The target is a response regulator transcription factor from Gammaproteobacteria, possibly a single domain of it. The site spans a helical surface, the neighbouring strand and a loop, and the binder is a nanobody.

Target sequence: MNRILVVEDDPEISEPLLRLLEANNFQVLHCFSGEQVFPAIAQFKPSLILLDIVLPVIDGLQICQDVRLNSDIPIIIMSAKASYSDRLDGFKMGADDFVCKPFSMSELVLRINSVMKRSKSRIS

Starting nanobody: QVQLQESGGGLVQAGGSLRLSCAASRSISDIEGINWYRQPPGMQRELVATILRSGTTKYADSVKGRFTISRDRARNTVYLQMNSLKPEDTGVYYCNANLPNPRRRGLDSYWGQGTQVTVSS

Modelled complex:
Amino acid sequence: MNRILVVEDDPEISEPLLRLLEANNFQVLHCFSGEQVFPAIAQFKPSLILLDIVLPVIDGLQICQDVRLNSDIPIIIMSAKASYSDRLDGFKMGADDFVCKPFSMSELVLRINSVMKRSKSRIS
Amino acid sequence: QVQLQESGGGLVQAGGSLRLSCAASRSISDIEGINWYRQPPGMQRELVATILRSGTTKYADSVKGRFTISRDRARNTVYLQMNSLKPEDTGVYYCNANLPNPRRRGLDSYWGQGTQVTVSS
Repeated sequence: MNRILVVEDDPEISEPLLRLLEANNFQVLHCFSGEQVFPAIAQFKPSLILLDIVLPVIDGLQICQDVRLNSDIPIIIMSAKASYSDRLDGFKMGADDFVCKPFSMSELVLRINSVMKRSKSRIS
Repeated sequence: QVQLQESGGGLVQAGGSLRLSCAASRSISDIEGINWYRQPPGMQRELVATILRSGTTKYADSVKGRFTISRDRARNTVYLQMNSLKPEDTGVYYCNANLPNPRRRGLDSYWGQGTQVTVSS
């Protein structure tokens, strides 16, 4: 079973996203703030992290870097900031993909599956 | 719910040591992770150290080898031993606890009020 950790503080985004992922047979855990991420990883052991970089308290790019230094769990960044430099910063911090808001839910599921497939090929 | 109370901050000269304490209002055995964060003057809050329920610890690169996070389950307290302090360690240090919330498929996050650490040269 594929477990998705969703890190998103805006309930208008997170609530429908969690429902969509569950409808696509993913198990989900939700964090609304970056300080929850490492405890959530330990508890939930996710197969992939969906990470909004604009979060309260703690910089999402810093979270991305910290996760990558300690694991190879795939990370997809979700961001309303879509500039070349924003995407470059995300990949520099170790993200596996970057999705601009607003995004279609169909697109997101395809990107999740693609990233997980690439991750398994490289690591397993 | 948990209330967190930090103590042990203060003024210290470079090269000195401080021990911060974070007392929790309930058993820390139920907490998924306890973090120390710091906020340097004019900067964003940054992770310093983590202790997970398993006992696994993690540290920011800037403090590795100098800081040690530990816990005392009997006293429901988490400690941050800070050795070889530098002026760049100056900031407000916050304790943070994360508890499961099964109603929401997530975690709840609780913060202390912070304790000031000032390292003079």

All structures and changes in binding are computed, and none is confirmed by measurement. Numbering runs sequentially along each chain, not by an antibody scheme.

At the start, the binder's CDR3 reaches target Glu22, His30 and the helix from Glu35 to Ala40, while framework residues meet target Glu35, Phe38, Val57 and Ile58. Each candidate makes substitutions in the template, the best binder so far.

The N98H/L107F variant is predicted to bind less strongly. In the template, CDR3 Asn98 hydrogen-bonds to the backbone of target Glu35, and Leu107 rests against target Gln36, Pro39 and Ala40. The candidate cannot be placed reliably. Rings may crowd this helix, but neither substitution can be blamed alone.

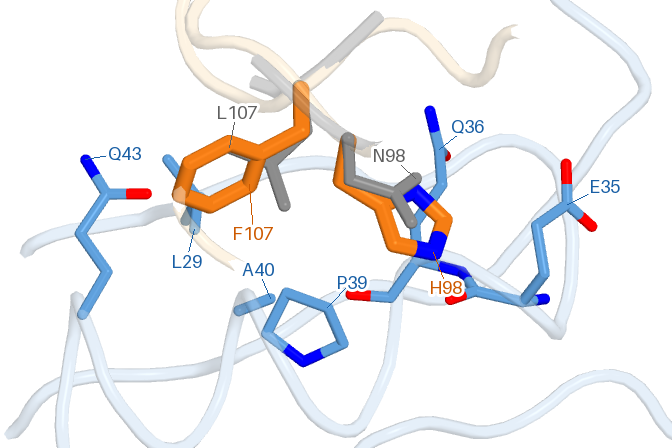
N98H/L107F laid onto the template's pose, with old side chains gray, new ones orange and target residues, including Glu35, Gln36 and Pro39, blue. The close-ups each come from a single predicted structure, whose polar contacts are dashed; only those that persist from model to model count as bonds in the text.

E32Q/N98F, in the binder's CDR1 and CDR3, weakens predicted binding. Binder Glu32, which lies against target Gln43, loses its charge, and position 98 trades a small amide for a ring with no hydrogen-bonding group. No dependable complex emerges, though the two candidates together cast suspicion on bulk at 98.

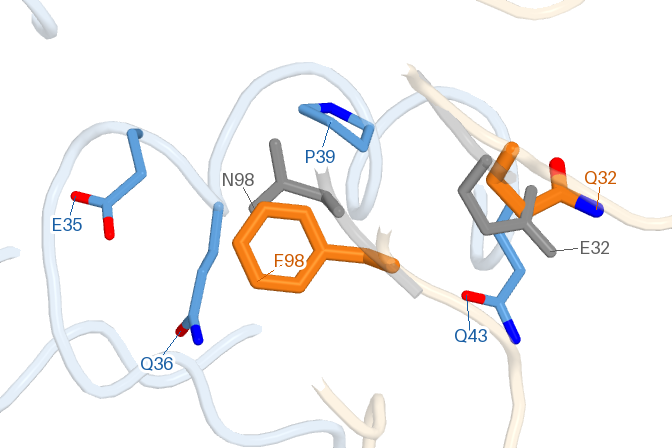
E32Q/N98F beside target Glu35, Gln36, Pro39 and Gln43.

R105G: a far worse binder by prediction. CDR3 Arg105 forms a salt bridge with target Glu22 and pairs backbone to backbone with target His30. Glycine removes the charge and probably loosens the loop, which could explain why the candidate finds no settled position.

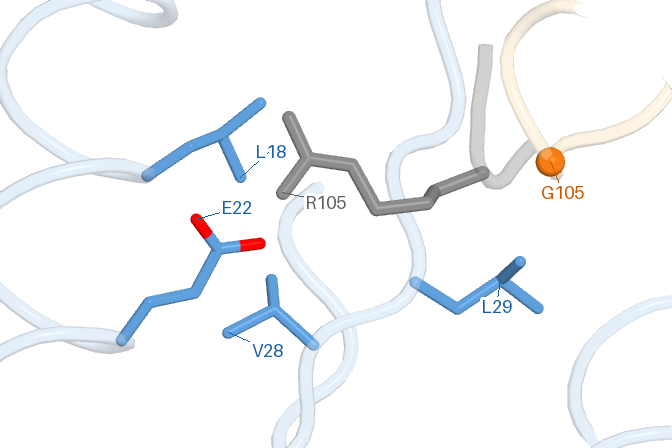
R105G with target Leu18, Glu22, Val28 and Leu29.

The model suggests that E32V/D108G leaves affinity far lower than before. Binder Glu32 meets target Gln43, whereas CDR3 Asp108 only grazes target Gln36. These modest contacts do not explain so large a loss, and the candidate's own placement is uncertain.

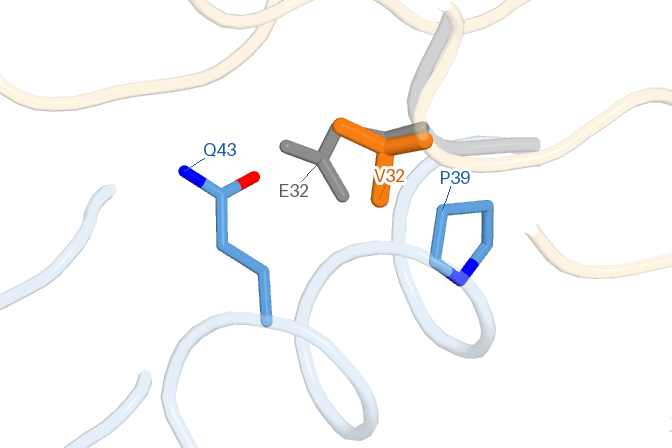
E32V near target Pro39 and Gln43.

The N96G/R105K variant is expected to bind less strongly. Glycine deletes the CDR3 side chain lying against target Glu35. Lysine keeps the charge at 105 but may reach target Glu22 less well than arginine. Without a trustworthy complex, either could be responsible.

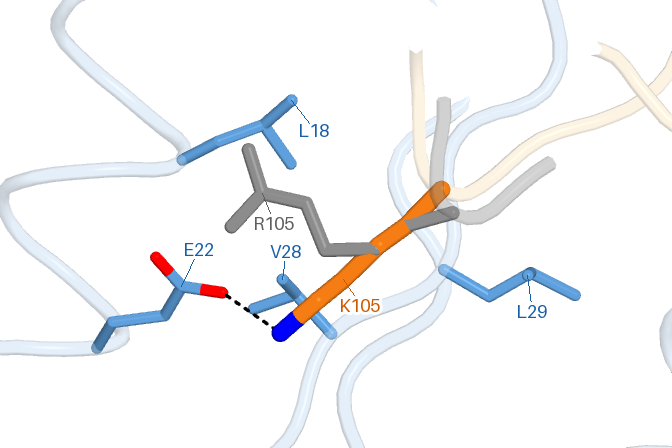
R105K with target Leu18, Glu22, Val28 and Leu29.

G106L, in the binder's CDR3, greatly weakens predicted binding. The glycine just brushes target Leu29 and His30, next to the backbone pairing made by binder Arg105. Leucine may be too large for that space, although no reliable structure shows it.

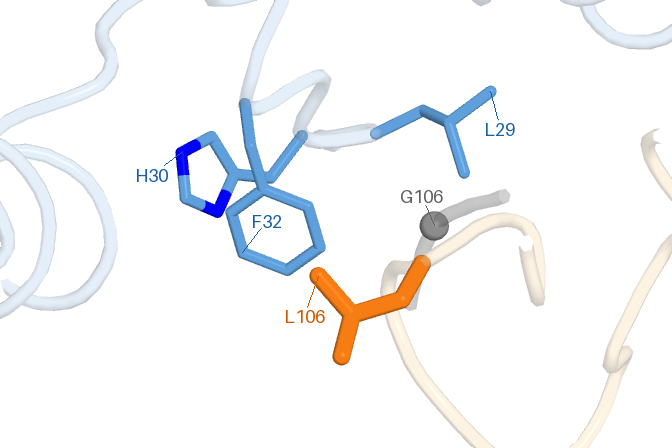
G106L beside target Leu29, His30 and Phe32.

P100Y/L107M: a far better binder in the computation, and the new template. In CDR3, Pro100 hardly reaches target Gln43, while Tyr100 lies against both Gln43 and Leu29. Met107 keeps leucine's contacts with target Gln36, Pro39 and Ala40, adds Leu29 and Cys31, and gains a backbone hydrogen bond with His30. Its flexible, unbranched side chain seems to fit between the target's helix and strand.

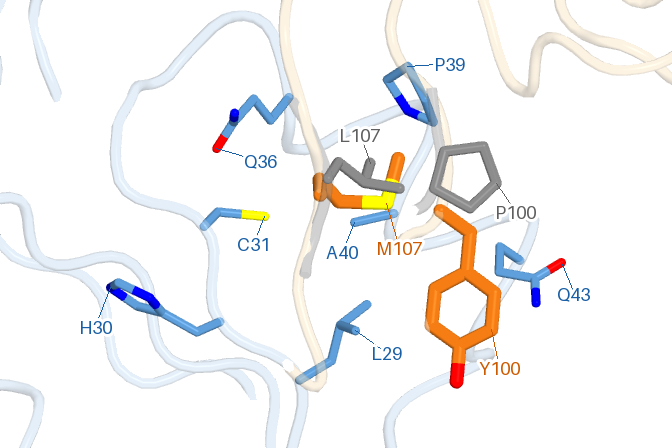
P100Y/L107M among target Leu29, His30, Cys31, Gln36 and Gln43.

The model suggests that E32T/N35S raises affinity, and both substitutions join the template. In CDR1, Thr32 meets target Pro39 where glutamate met Gln43, and Ser35 gives up asparagine's hydrogen bond to the target Glu35 backbone. CDR2 Thr50 and Leu52 both gain contact with target Phe38. The shorter side chains may let the nanobody settle onto that ring, though their effects are not separated.

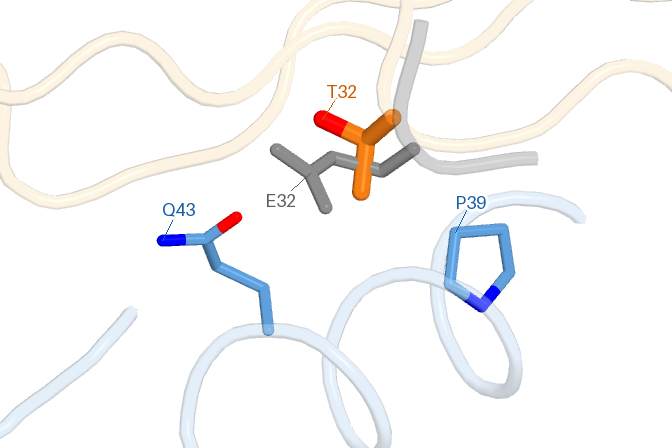
E32T near target Pro39 and Gln43.

The I31L/K58R variant is predicted to bind less strongly. CDR1 position 31 has no lasting target contact with either side chain, and CDR2 Arg58 touches target Phe38 as lysine does. Elsewhere, binder Thr50 and Leu52 lose target Phe38, and binder Met107 loses target Leu29, suggesting an indirect shift in how the nanobody sits.

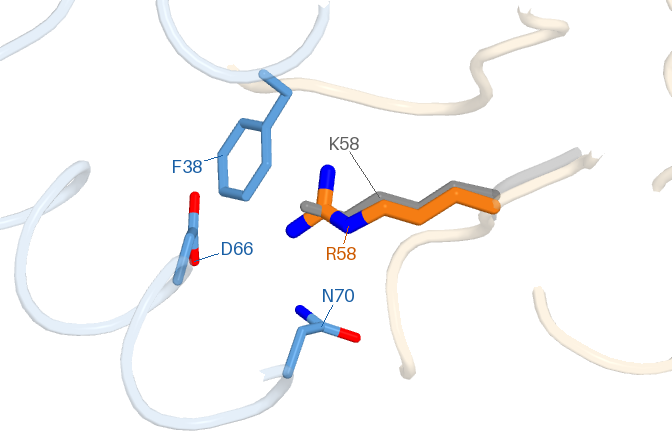
K58R with target Phe38, Asp66 and Asn70.

K58R/M107L, in the binder's CDR2 and CDR3, sharply weakens modelled binding. Arg58 adds a contact with target Asn70, but Leu107 gives up target Leu29, Cys31 and the backbone bond to His30. Binder Thr50 and Leu52 again come away from target Phe38.

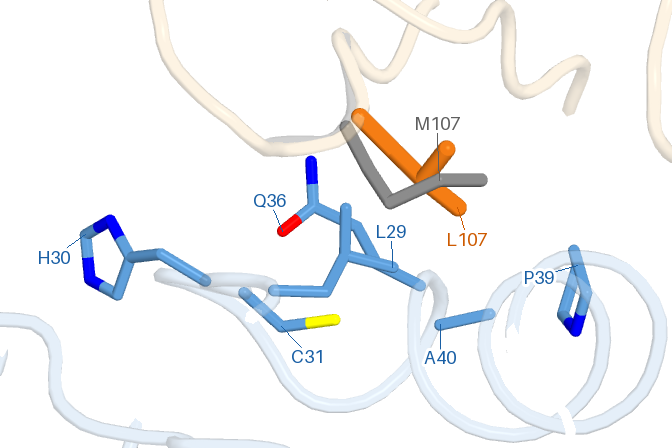
M107L beside target Leu29, His30, Cys31 and Gln36.

K58R alone: essentially no change in predicted binding, so the template keeps lysine. Either long, basic side chain lies against target Phe38, and extra packing between binder Arg105 and target Glu22 brings no evident benefit. The two preceding losses therefore probably owe more to I31L and M107L.

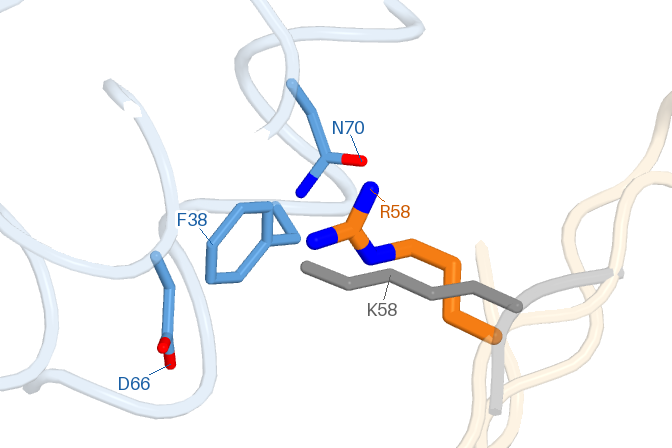
K58R near target Phe38, Asp66 and Asn70.

The model suggests that M107L alone leaves affinity far lower than before. Leucine holds the target helix but loses Leu29, His30 and Cys31 on the strand, and binder Thr50 and Leu52 lose target Phe38. This isolates methionine as important even with binder Tyr100 present, probably because a branched side chain cannot span the same space.

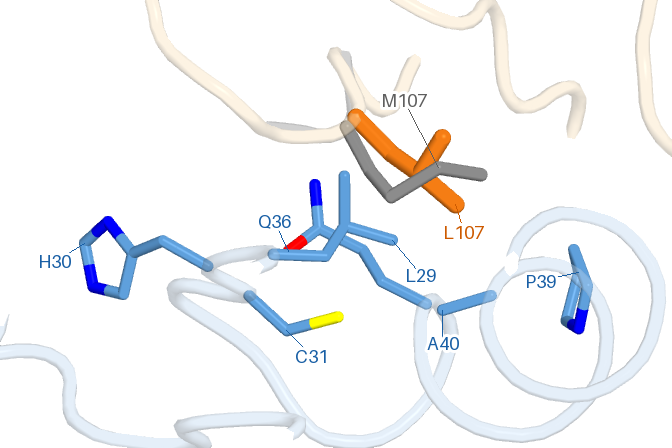
M107L among target Leu29, Cys31, Pro39 and Ala40.

The D108E/S109R variant is expected to bind much less strongly. CDR3 Ser109 hydrogen-bonds to target Glu35 and sits against Gln36, which binder Asp108 only skims. Arginine might seem a natural partner for glutamate, yet the candidate has no convincing placement. Crowding is plausible, but the longer acid at 108 may contribute.

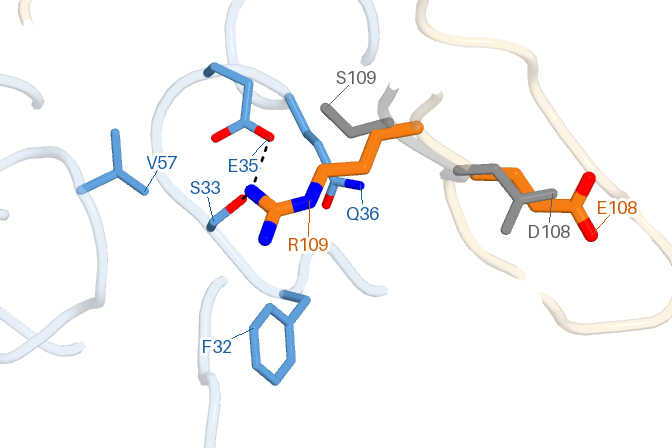
D108E/S109R with target Phe32, Glu35, Gln36 and Val57.

N98M, in the binder's CDR3, greatly weakens predicted binding. Methionine packs against target Glu35, Gln36 and Pro39 but cannot donate asparagine's hydrogen bond to the Glu35 backbone, and binder Asn96 also loses that residue. Together with the histidine and phenylalanine candidates, this points to a need for a compact, well-aimed donor.

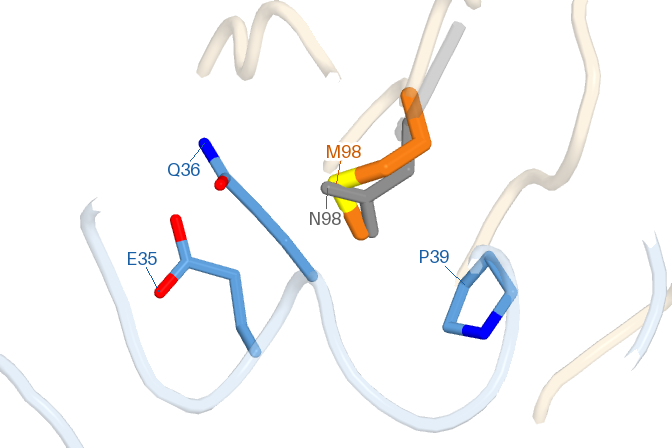
N98M beside target Glu35, Gln36 and Pro39.

L52N/R104K: a far worse binder by prediction. CDR2 Leu52 covers target Phe38 and Ala42, whereas asparagine scarcely reaches Ala42. Binder Thr50 and Lys58 also lose target Phe38, and Met107 loses target Leu29, although binder Arg105 gains packing on target Glu22. CDR3 position 104 only grazes target Phe32 either way, so the polar group on a hydrophobic patch is the likelier cause.

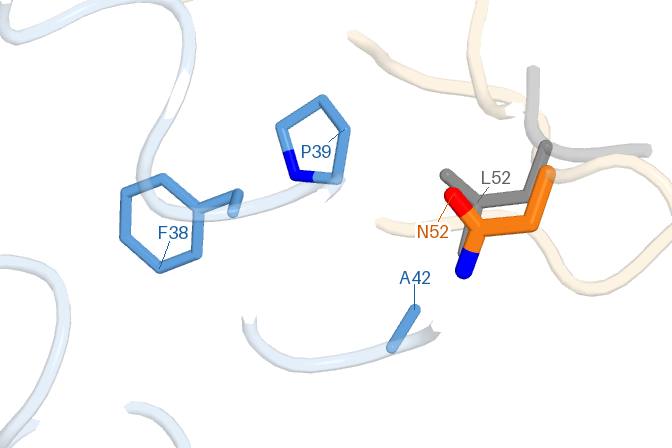
L52N with target Phe38, Pro39 and Ala42.

The model suggests that G106A leaves affinity higher than before, and it is carried forward. Alanine turns CDR3's glancing contact with target His30 into steady packing. A methyl group appears to fit where leucine, tried on an earlier template, does not, and it may also stiffen the loop.

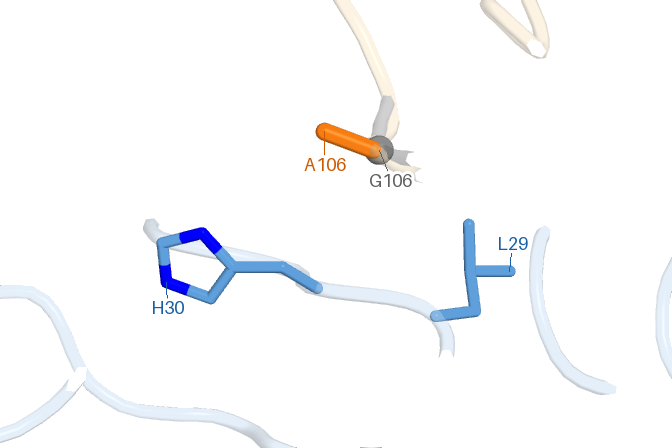
G106A beside target Leu29 and His30.

The best design overall carries E32T/N35S/P100Y/G106A/L107M. It is predicted to bind far better than the starting nanobody, with a confidently modelled interface.

Final sequence: QVQLQESGGGLVQAGGSLRLSCAASRSISDITGISWYRQPPGMQRELVATILRSGTTKYADSVKGRFTISRDRARNTVYLQMNSLKPEDTGVYYCNANLYNPRRRAMDSYWGQGTQVTVSS

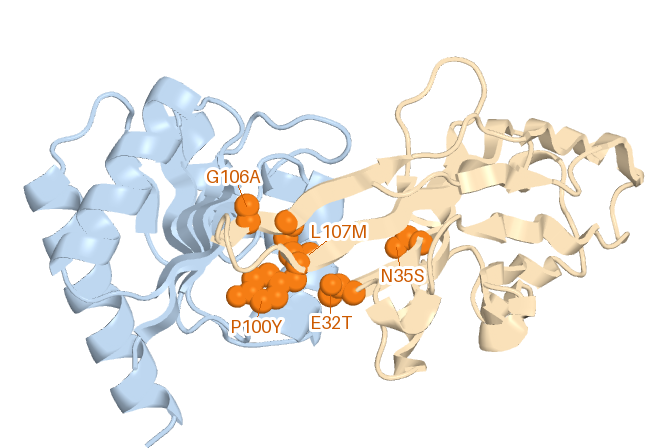
The whole final complex, with the target pale blue, the binder pale orange and side chains that differ from the start as orange spheres.

The predictions favor a binder whose CDR3 engages the target's strand and helix together. The clearest preferences are methionine at 107, reaching target Leu29 and Cys31; asparagine at 98, bonded to the target Glu35 backbone; arginine at 105, paired with target Glu22; and a small alanine at 106, against target His30. Paired substitutions also support tyrosine at 100, threonine at 32 with serine at 35, a small hydroxyl at 109, and hydrophobic leucine at 52 over target Phe38 and Ala42. Binder position 58 accepts lysine or arginine.

The predictions disfavor bulk at binder positions 98 and 106, glycine at 105 and leucine at 107. Less certainly, they argue against arginine at 109, a polar residue at 52 and leucine at 31, even though that position makes no steady contact with the target.